A histidine sits on an exposed strand of the target, an ATP-dependent protease from Acidobacteriota, with nonpolar residues nearby and a lysine on a helix to one side. The binder is a nanobody, numbered sequentially along its chain, as is the target. All structures and binding changes are computed predictions, not measurements.

Target: MTDGTVSLPLFPLPGVVLLPETLLPLHVFEPRYREMLADALLGSRRIGMQTIDPEAPAGSADQPRLLPLGCAGRIVEHEPLEDGRSNIVLRGEYRYRIEEELPAGRAYRVARVRPLPVSPLPEGPPPRPGRRELRRLLAREIERLALSVGRPAAARLPTSLGDEGLVNEAACRLGLSPDEKYELLAMDRLDERYGRVREHVRGLQRRLDFLAPYRREGVDPSRN

Starting nanobody, the first running best: QVQLQESGGGLVQTGGSLRLSCKASGRTSIIVQMAWSRQAPGKQREFVASIEYYGGGAYYSGSVKGRFTVSRDNAKETVYLQMNDLKPEDSAVYYCAASKFYGGPEYIEYYDYWGRGTQVTVSS

Predicted complex (target, then binder):
């Protein structure tokens, strides 16, 4: 494609936001989305995840209005079920903006989309934290929070993730709301995205520290 | 494997309130959605409310919207259903459910794990 756009089948769901480099497990059961899945498996293996506009008029249930941003996901797992349904896992690849929905020739929607750019983390110098520092701070802050709430090591972020994947995975594990994840989807600058997620982590940590002074498990009375 | 245990059911007068709890245990890291459903005697099980397990996005049936609120306490692995302005037609066994997969949250027949239920009875 010479104009920088890509055609994608769209999978609209209420309250679901896919972020690049994260995994999204999906159950596919509606006939139109079974058709979409079959076509994608024979072709590019890509699906555009879209969020249904929460302000959409009630009378548009078959063709609800969509928010303009989405995320392309690659089908990385496919488990067909006995009755024609499927379970799949998408891996997010890139954020995009819908440019044009294409004419309906199928039961599912198709759009021409434009991939959104990613502005990399800064390298430094001080006083602004660079890439290495931002990654370290985020990972440490999440681990501290997880320990504070008694969550197992499953809250630890995979060390193999790239810069975008790390912050996006953090957002998923911290339980950011769909609206908050959609705001991240709109952020081209990774330093801004890191700042937003880190602010969220530190806010949660402050709330826990303030409200639960004796819930900290680090004190061992038997050693004194 | 995931186990779900509901609590908080009981007898309440019309207009009253109850809060149901659903404690999840086991491999809870695989859960992406939780829901409440209910079944009155002689009726089909029906969707009540759902919540995205980590993100807290909520969805309600039309019959309970504005009266019921679903929420989650991340630290306790517990989902709540706050039921206000209860009516006799809200009387039912309430079930907690959880799913490993995103899909239409109201399609309760596709949820993977189910609790044993808790009885709610609303008297006049």
């Amino acid at each position: 494609m010479t104009d920088g756009t890509v055609s994608l089948p769209l999978f609209p769901l209420p309250g679901v936001v896919l972020l690049p480099e994260t995994l999204l497990p999906l159950h596919v059961f509606e006939p139109r989305y079974r058709e979409m899945l079959a076509d994608a498996l024979l072709g590019s293996r890509r699906i555009g995840m879209q969020t249904i506009d929460p302000e959409a008029p009630a009378g548009s249930a078959d063709q609800p209005r969509l928010l303009p941003l989405g995320c392309a996901g690659r089908i990385v797992e496919h488990e067909p079920l006995e009755d024609g349904r499927s379970n799949i896992v998408l891996r997010g690849e890139y954020r995009y903006r819908i440019e044009e929905e294409l004419p309906a020739g199928r039961a599912y929607r198709v759009a021409r989309v434009r991939p959104l750019p990613v502005s990399p983390l800064p390298e430094g110098p001080p006083p602004r934290p660079g890439r290495r520092e931002l990654r370290r701070l985020l990972a440490r802050e999440i681990e501290r929070l997880a320990l504070s709430v008694g969550r197992p090591a499953a809250a630890r972020l995979p060390t193999s993730l790239g810069d975008e994947g790390l912050v996006n995975e953090a957002a998923c594990r911290l339980g950011l709301s769909p609206d908050e994840k959609y705001e991240l989807l709109a952020m081209d600058r990774l330093d801004e995205r890191y700042g937003r997620v880190r602010e969220h982590v530190r806010g949660l940590q402050r709330r826990l520290d303030f409200l639960a002074p004796y819930r900290r498990e680090g004190v061992d009375p038997s050693r004194n | 494997q995931v186990q779900l245990q509901e609590s908080g059911g009981g007898l309440v007068q019309t207009g009253g309130s109850l809060r149901l709890s659903c404690k999840a245990s086991g491999r809870t890291s695989i859960i992406v959605q939780m829901a409440w459903s209910r079944q009155a005697p002689g009726k089909q099980r029906e969707f009540v409310a759902s919540i995205e397990y980590y993100g807290g996005g909520a969805y309600y049936s039309g019959s309970v919207k504005g009266r019921f609120t679903v929420s989650r306490d991340n630290a306790k692995e517990t989902v709540y259903l706050q039921m206000n302005d209860l009516k006799p037609e809200d009387s039912a066994v309430y079930y907690c459910a959880a799913s490993k997969f995103y899909g239409g949250p109201e399609y309760i027949e596709y949820y993977d794990y189910w609790g044993r239920g808790t009885q709610v009875t609303v008297s006049s």

## Tyr110 to Ile

Binder Tyr110, in CDR3, rests against target His27, Phe29 and Arg85. Which is predicted to bind more strongly, the Ile variant or the running best?

Result: The running best, by far. The variant cannot be placed reliably on the target. A branched side chain may fit poorly where the flat ring lies.

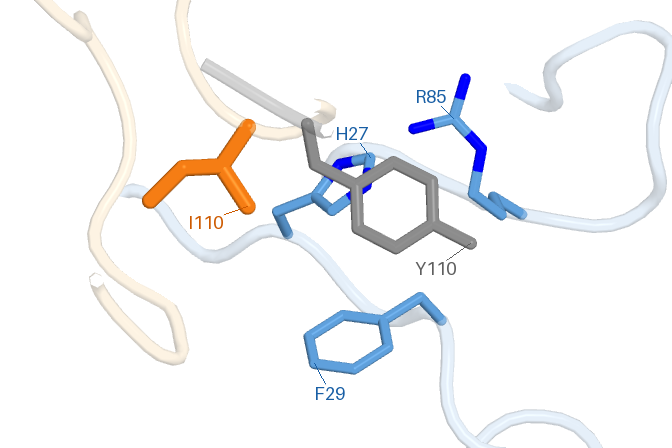
Tyr110 (gray) to Ile (orange), with target His27, Phe29 and Arg85 (blue). Only one of the repeated predictions is pictured each time, with dashes for its possible hydrogen bonds; the text follows the consensus of the predictions, so the two can differ.

## Tyr110 to Trp

The same tyrosine, against the same target residues, becomes Trp. Is the predicted effect on affinity enhancing, neutral or detrimental?

Result: Strongly detrimental. Again no dependable pose emerges. Being aromatic is apparently not enough, and the larger ring may crowd the site.

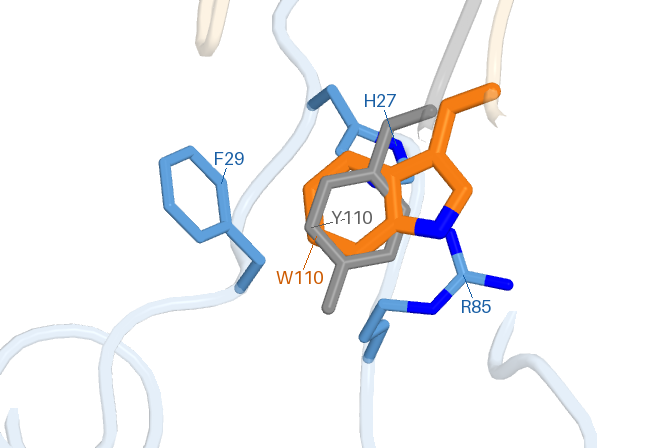
Tyr110 to Trp, with target His27, Phe29 and Arg85.

## Tyr102 to Phe

Binder Tyr102, in CDR3, contacts target Val16, Leu24 and Pro25, and makes backbone-to-backbone hydrogen bonds with Pro25 and His27. In brief, what is the effect of Phe on predicted binding?

Result: Very negative. The pose becomes uncertain. Only a hydroxyl is removed, and the contacts do not explain its importance.

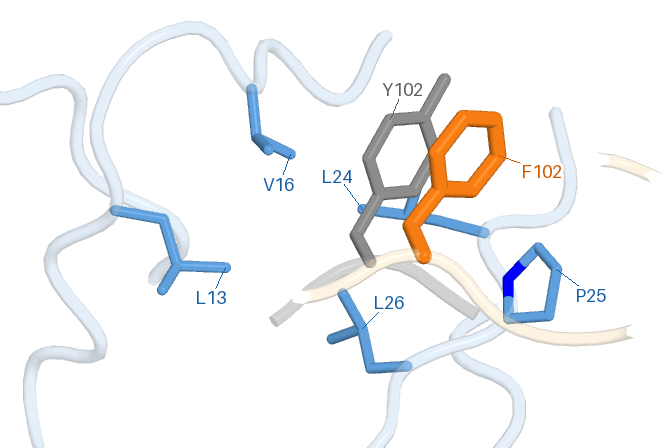
Tyr102 to Phe, with target Leu13, Val16, Leu24, Pro25 and Leu26.

## Tyr54 to Gln

Binder Tyr54, in CDR2, grazes target Cys172, Arg173, Gly175 and Leu176. Would you keep or drop the Gln variant?

Result: Keep it; predicted binding improves, making it the running best. Gln54 brushes target Cys172 and Gly175, while binder Pro105 gains contact with target Pro14. Shedding a bulky, little-used ring may let the loops settle.

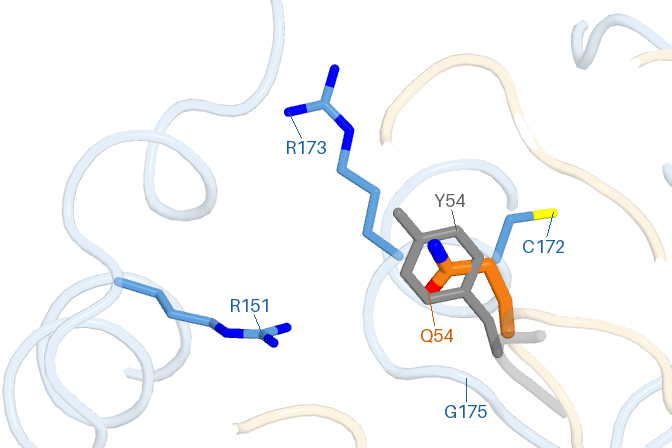
Tyr54 to Gln, with target Arg151, Cys172, Arg173 and Gly175.

## Gly103 to Ser

Binder Gly103, in CDR3, lightly contacts target Leu13, His27 and Phe29. Suppose Ser takes its place: is that an upgrade?

Result: No, a predicted downgrade. Ser103 presses against target His27 and Phe29, yet the closer contact does not pay. The loop may need glycine's small size or backbone freedom.

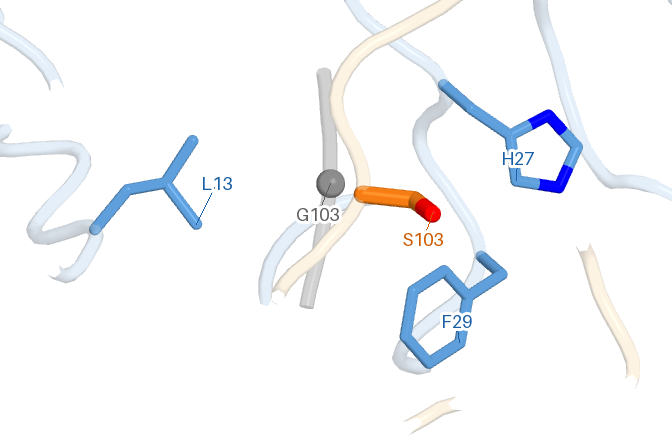
Gly103 to Ser, with target Leu13, His27 and Phe29.

## Glu52 to Leu

Binder Glu52, in CDR2, forms a salt bridge with target Lys181. Can you order the Leu variant without expecting to lose binding?

Result: Yes, predicted binding improves, and this becomes the running best. Leu52 lies against target Gly15, and binder Gly55 gains a backbone hydrogen bond with target Gly175. Together these may outweigh the salt bridge, whose charges are costly to take out of water.

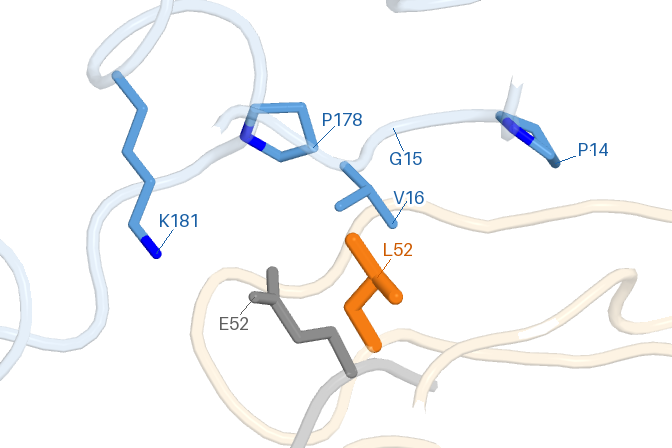
Glu52 to Leu, with target Pro14, Gly15, Val16, Pro178 and Lys181.

## Tyr110 to Gly

Gly removes the binder ring that covers target His27, Phe29 and Arg85. Which is predicted to bind more strongly, the variant or the running best?

Result: Neither; they look equivalent, and Tyr110 stays. Gly110 only skims target His27 and Arg85, and the hydrogen bond to target Gly175 disappears. Binder Tyr107 now reaches target His27, which may compensate.

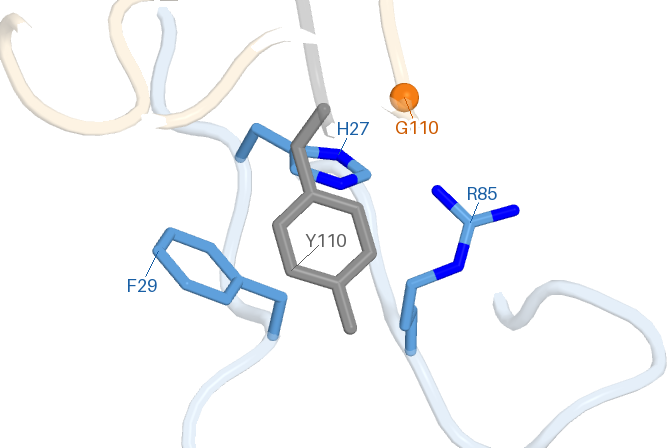
Tyr110 to Gly, with target His27, Phe29 and Arg85.

## Gly104 to Ile

Binder Gly104, in CDR3, makes faint contact with target Leu13 and Phe29. Is Ile enhancing, neutral or detrimental for predicted affinity?

Result: Detrimental. Ile104 meets target Phe11, Glu30 and Tyr33, and binder Glu109 reaches target Phe29. However, binder Tyr110 leaves target Phe29 and Arg85, and the bond to target Gly175 breaks. The added bulk seems to displace more useful contacts.

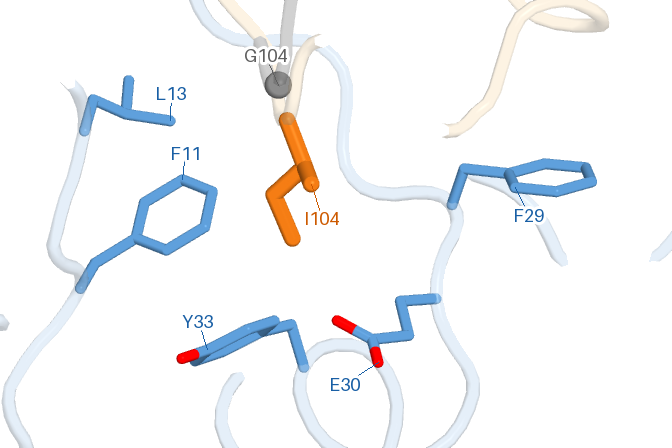
Gly104 to Ile, with target Phe11, Leu13, Phe29, Glu30 and Tyr33.

## Gly55 to Met

Binder Gly55, in CDR2, supplies the backbone hydrogen bond to target Gly175. Briefly, what is the effect of Met on predicted binding?

Result: Sharply negative. The nanobody shifts, Met55 leans on target Val16 and Lys181, and binder Gln54 takes over the hydrogen bond. A long nonpolar side chain may draw the loop out of position.

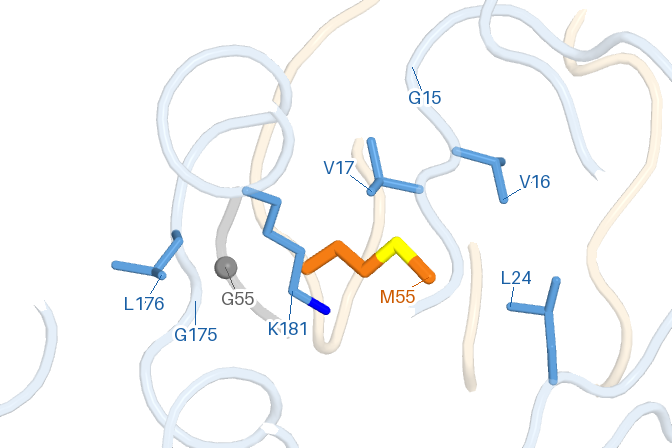
Gly55 to Met, with the old binder overlaid on the new pose near target Val16, Gly175 and Lys181.

## Tyr107 to Asn

Binder Tyr107, in CDR3, lies against target Phe29 and Glu30 and hydrogen-bonds to the latter. Would you keep or drop the Asn variant?

Result: Drop it; predicted binding suffers. Asn107 retains only Phe29, probably being too short to serve both partners. The pose moves: binder Tyr59 gains a hydrogen bond to target Pro14's backbone, but binder Pro105 leaves that proline and the bond to target Gly175 is lost.

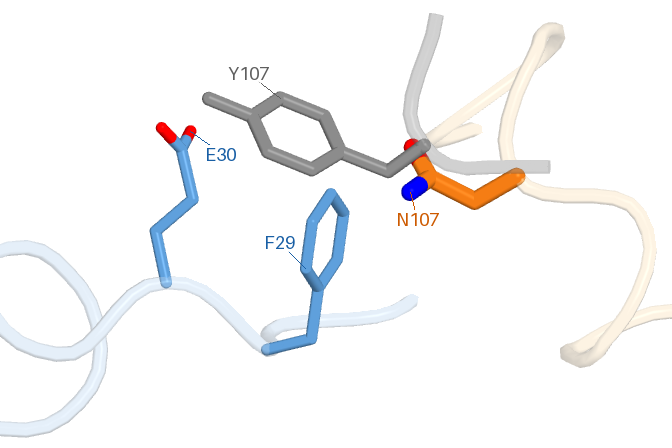
Tyr107 to Asn, with target Phe29 and Glu30.

## Gly55 to Asp

Suppose Asp replaces binder Gly55, the backbone partner of target Gly175. Is that an upgrade?

Result: Yes, a predicted upgrade, and the new running best. Asp55 trades the hydrogen bond for contact with target Pro178 and a salt bridge to Lys181, while binder Leu52 adds target Val16. The carboxylate likely helps by pairing the lysine that binder Glu52 engages in the starting design, something Met cannot do.

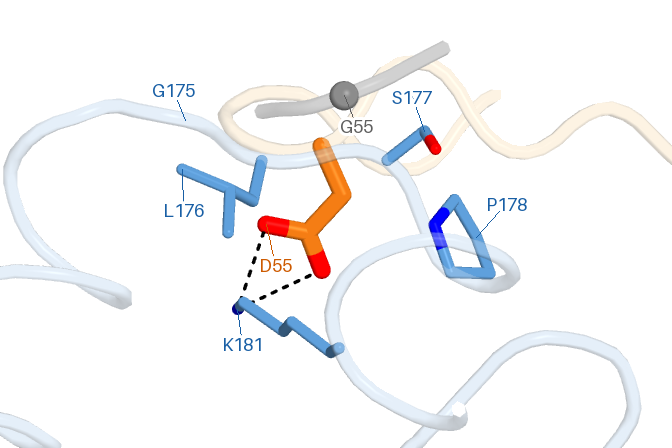
Gly55 to Asp, with target Gly175, Pro178 and Lys181.

## Asp112 to Gln

Binder Asp112, in CDR3, has no persistent contact with the target. Can you order the Gln variant without expecting to lose binding?

Result: No, predicted binding drops steeply. Gln112 makes no lasting contact either, but the nanobody repositions. Binder Leu52 loses target Gly15 and Val16, and the salt bridge breaks. Instead, binder Asp55 meets target Gly15, and binder Gln54 bonds to target Val17's backbone. Asp112 may act indirectly by shaping CDR3.

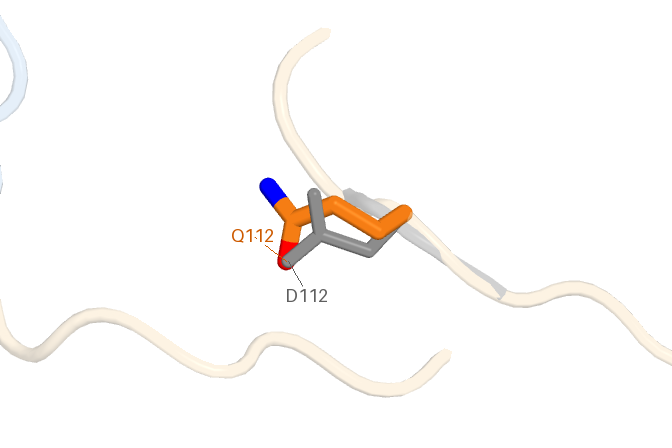
Asp112 to Gln, with the old binder overlaid on the new pose and no target residue close enough to draw.

## Phe101 to Gly

Binder Phe101, in CDR3, nestles against target Pro25, Leu26, His27 and Asn87. Which is predicted to bind more strongly, the Gly variant or the running best?

Result: The running best, by a wide margin. The variant finds no convincing placement, suggesting that the ring anchors CDR3 on the target's strands.

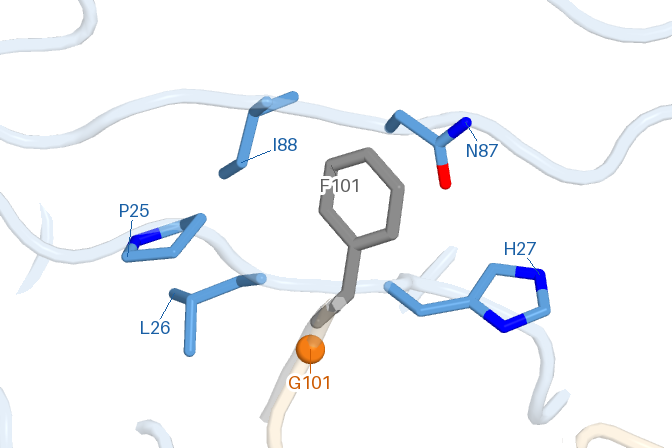
Phe101 to Gly, overlaid on the earlier pose, with target Pro25, Leu26, His27 and Asn87.

## Tyr110 to Gly, with Asp55

Binder Tyr110 still covers target His27, Phe29 and Arg85, but the running best now carries Asp55. Is Gly enhancing, neutral or detrimental for predicted affinity here?

Result: Severely detrimental. Gly110 merely brushes target Arg85, and the nanobody shifts. The salt bridge breaks, and binder Leu52 and Tyr59 lose target Val16 and Pro14, respectively. New contacts from binder Gln54 to target Val16 and Val17, and from binder Tyr107 to target His27, do not compensate. Tolerance for this replacement seems to depend on the rest of the interface.

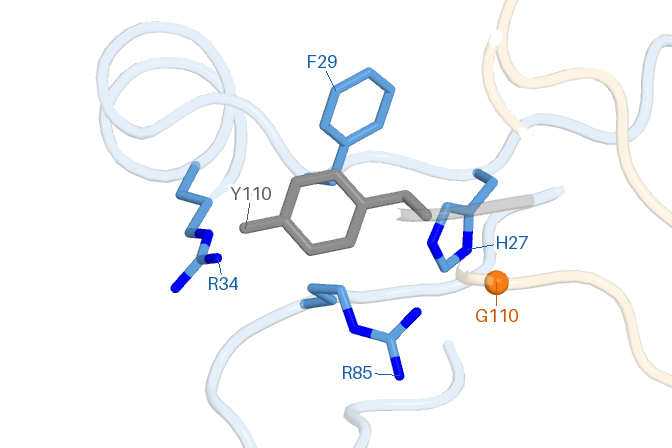
Tyr110 to Gly, with target His27, Phe29, Arg34 and Arg85.

## Gly104 to Ser

Binder Gly104 just reaches target Leu13 and Phe29. What is the effect of Ser on predicted binding?

Result: Negative. Ser104 gains a hydrogen bond to target Glu30, to no avail. Since Ile also loses here, the loop may favor a backbone shape that glycine adopts most easily.

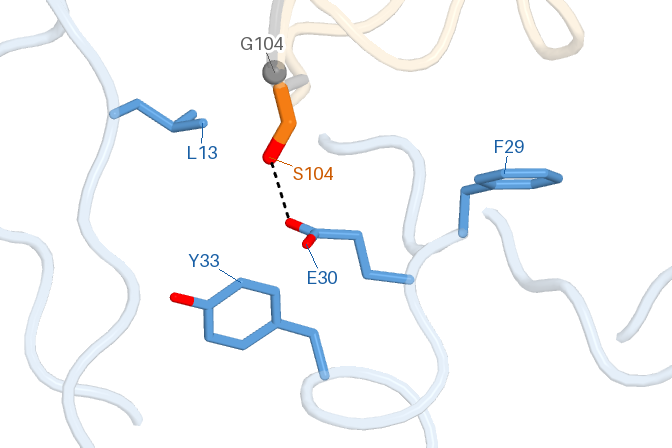
Gly104 to Ser, with target Leu13, Phe29, Glu30 and Tyr33.

## Tyr59 to Arg

Binder Tyr59, in CDR2, rests on target Pro14. Would you keep or drop the Arg variant?

Result: Drop it; predicted binding suffers badly. No trustworthy pose remains. Aromatic rings stack well on proline, and a flexible, charged side chain is probably a poor substitute.

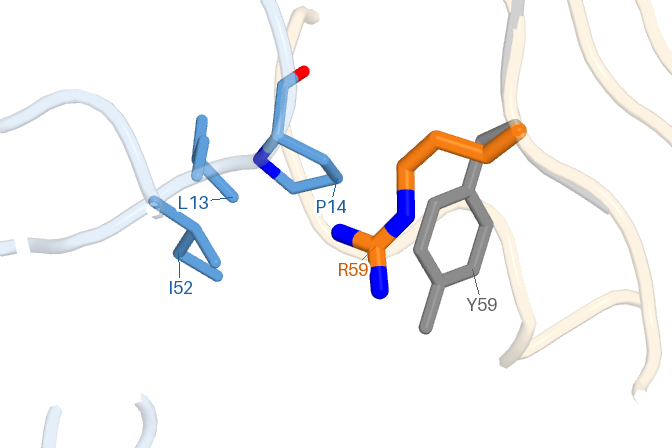
Tyr59 to Arg, overlaid on the earlier pose, with target Leu13, Pro14 and Ile52.

## Asp55 to Leu

Binder Asp55 touches target Pro178 and pairs with Lys181. Suppose Leu is swapped in: is that an upgrade?

Result: No, a large predicted downgrade. The binder's placement becomes unclear. Leu resembles Asp in shape but lacks its charge, so this outcome, like that of Met, suggests that nonpolar side chains suit the position poorly.

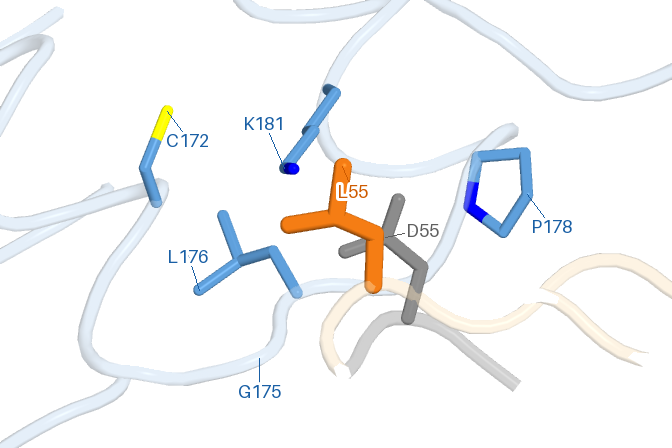
Asp55 to Leu, overlaid on the earlier pose, with target Gly175, Pro178 and Lys181.

## What the target wants

The overall best carries Glu52 to Leu, Tyr54 to Gln and Gly55 to Asp, all in CDR2. Its interface is modelled with confidence, and its predicted binding is far better than the starting design's.

Final nanobody: QVQLQESGGGLVQTGGSLRLSCKASGRTSIIVQMAWSRQAPGKQREFVASILYQDGGAYYSGSVKGRFTVSRDNAKETVYLQMNDLKPEDSAVYYCAASKFYGGPEYIEYYDYWGRGTQVTVSS

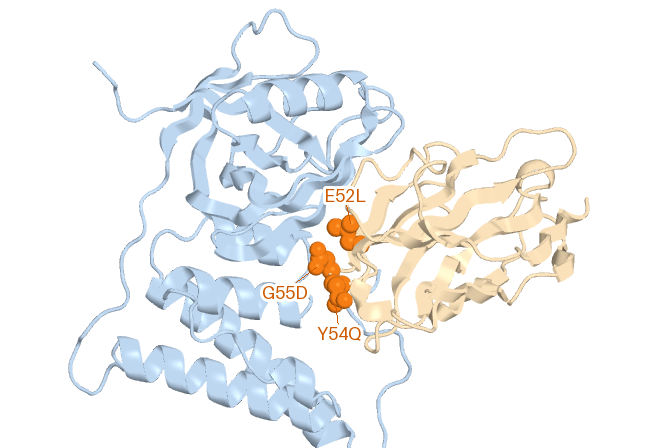
The final complex, with the target pale blue, the binder pale orange and the replaced side chains as orange spheres.

The predictions favor an aromatic CDR3 around target His27. Binder Phe101 and Tyr102 cover the strand, with Tyr102 also pairing its backbone there. Binder Tyr107 spans target Phe29 and Glu30, and binder Tyr110 covers target His27, Phe29 and Arg85. Glycine is preferred at binder positions 103 and 104.

In CDR2, they favor nonpolar Leu52 against target Gly15 and Val16, Gln over Tyr at 54, acidic Asp55 beside target Lys181, and aromatic Tyr59 on target Pro14.

They disfavor nonpolar side chains at binder position 55, added bulk at 103 or 104, and replacement of the contacting aromatics, even Tyr102 by Phe or Tyr110 by Trp. They also favor keeping binder Asp112 despite its lack of steady target contact, and rechecking any tolerated replacement once another position changes.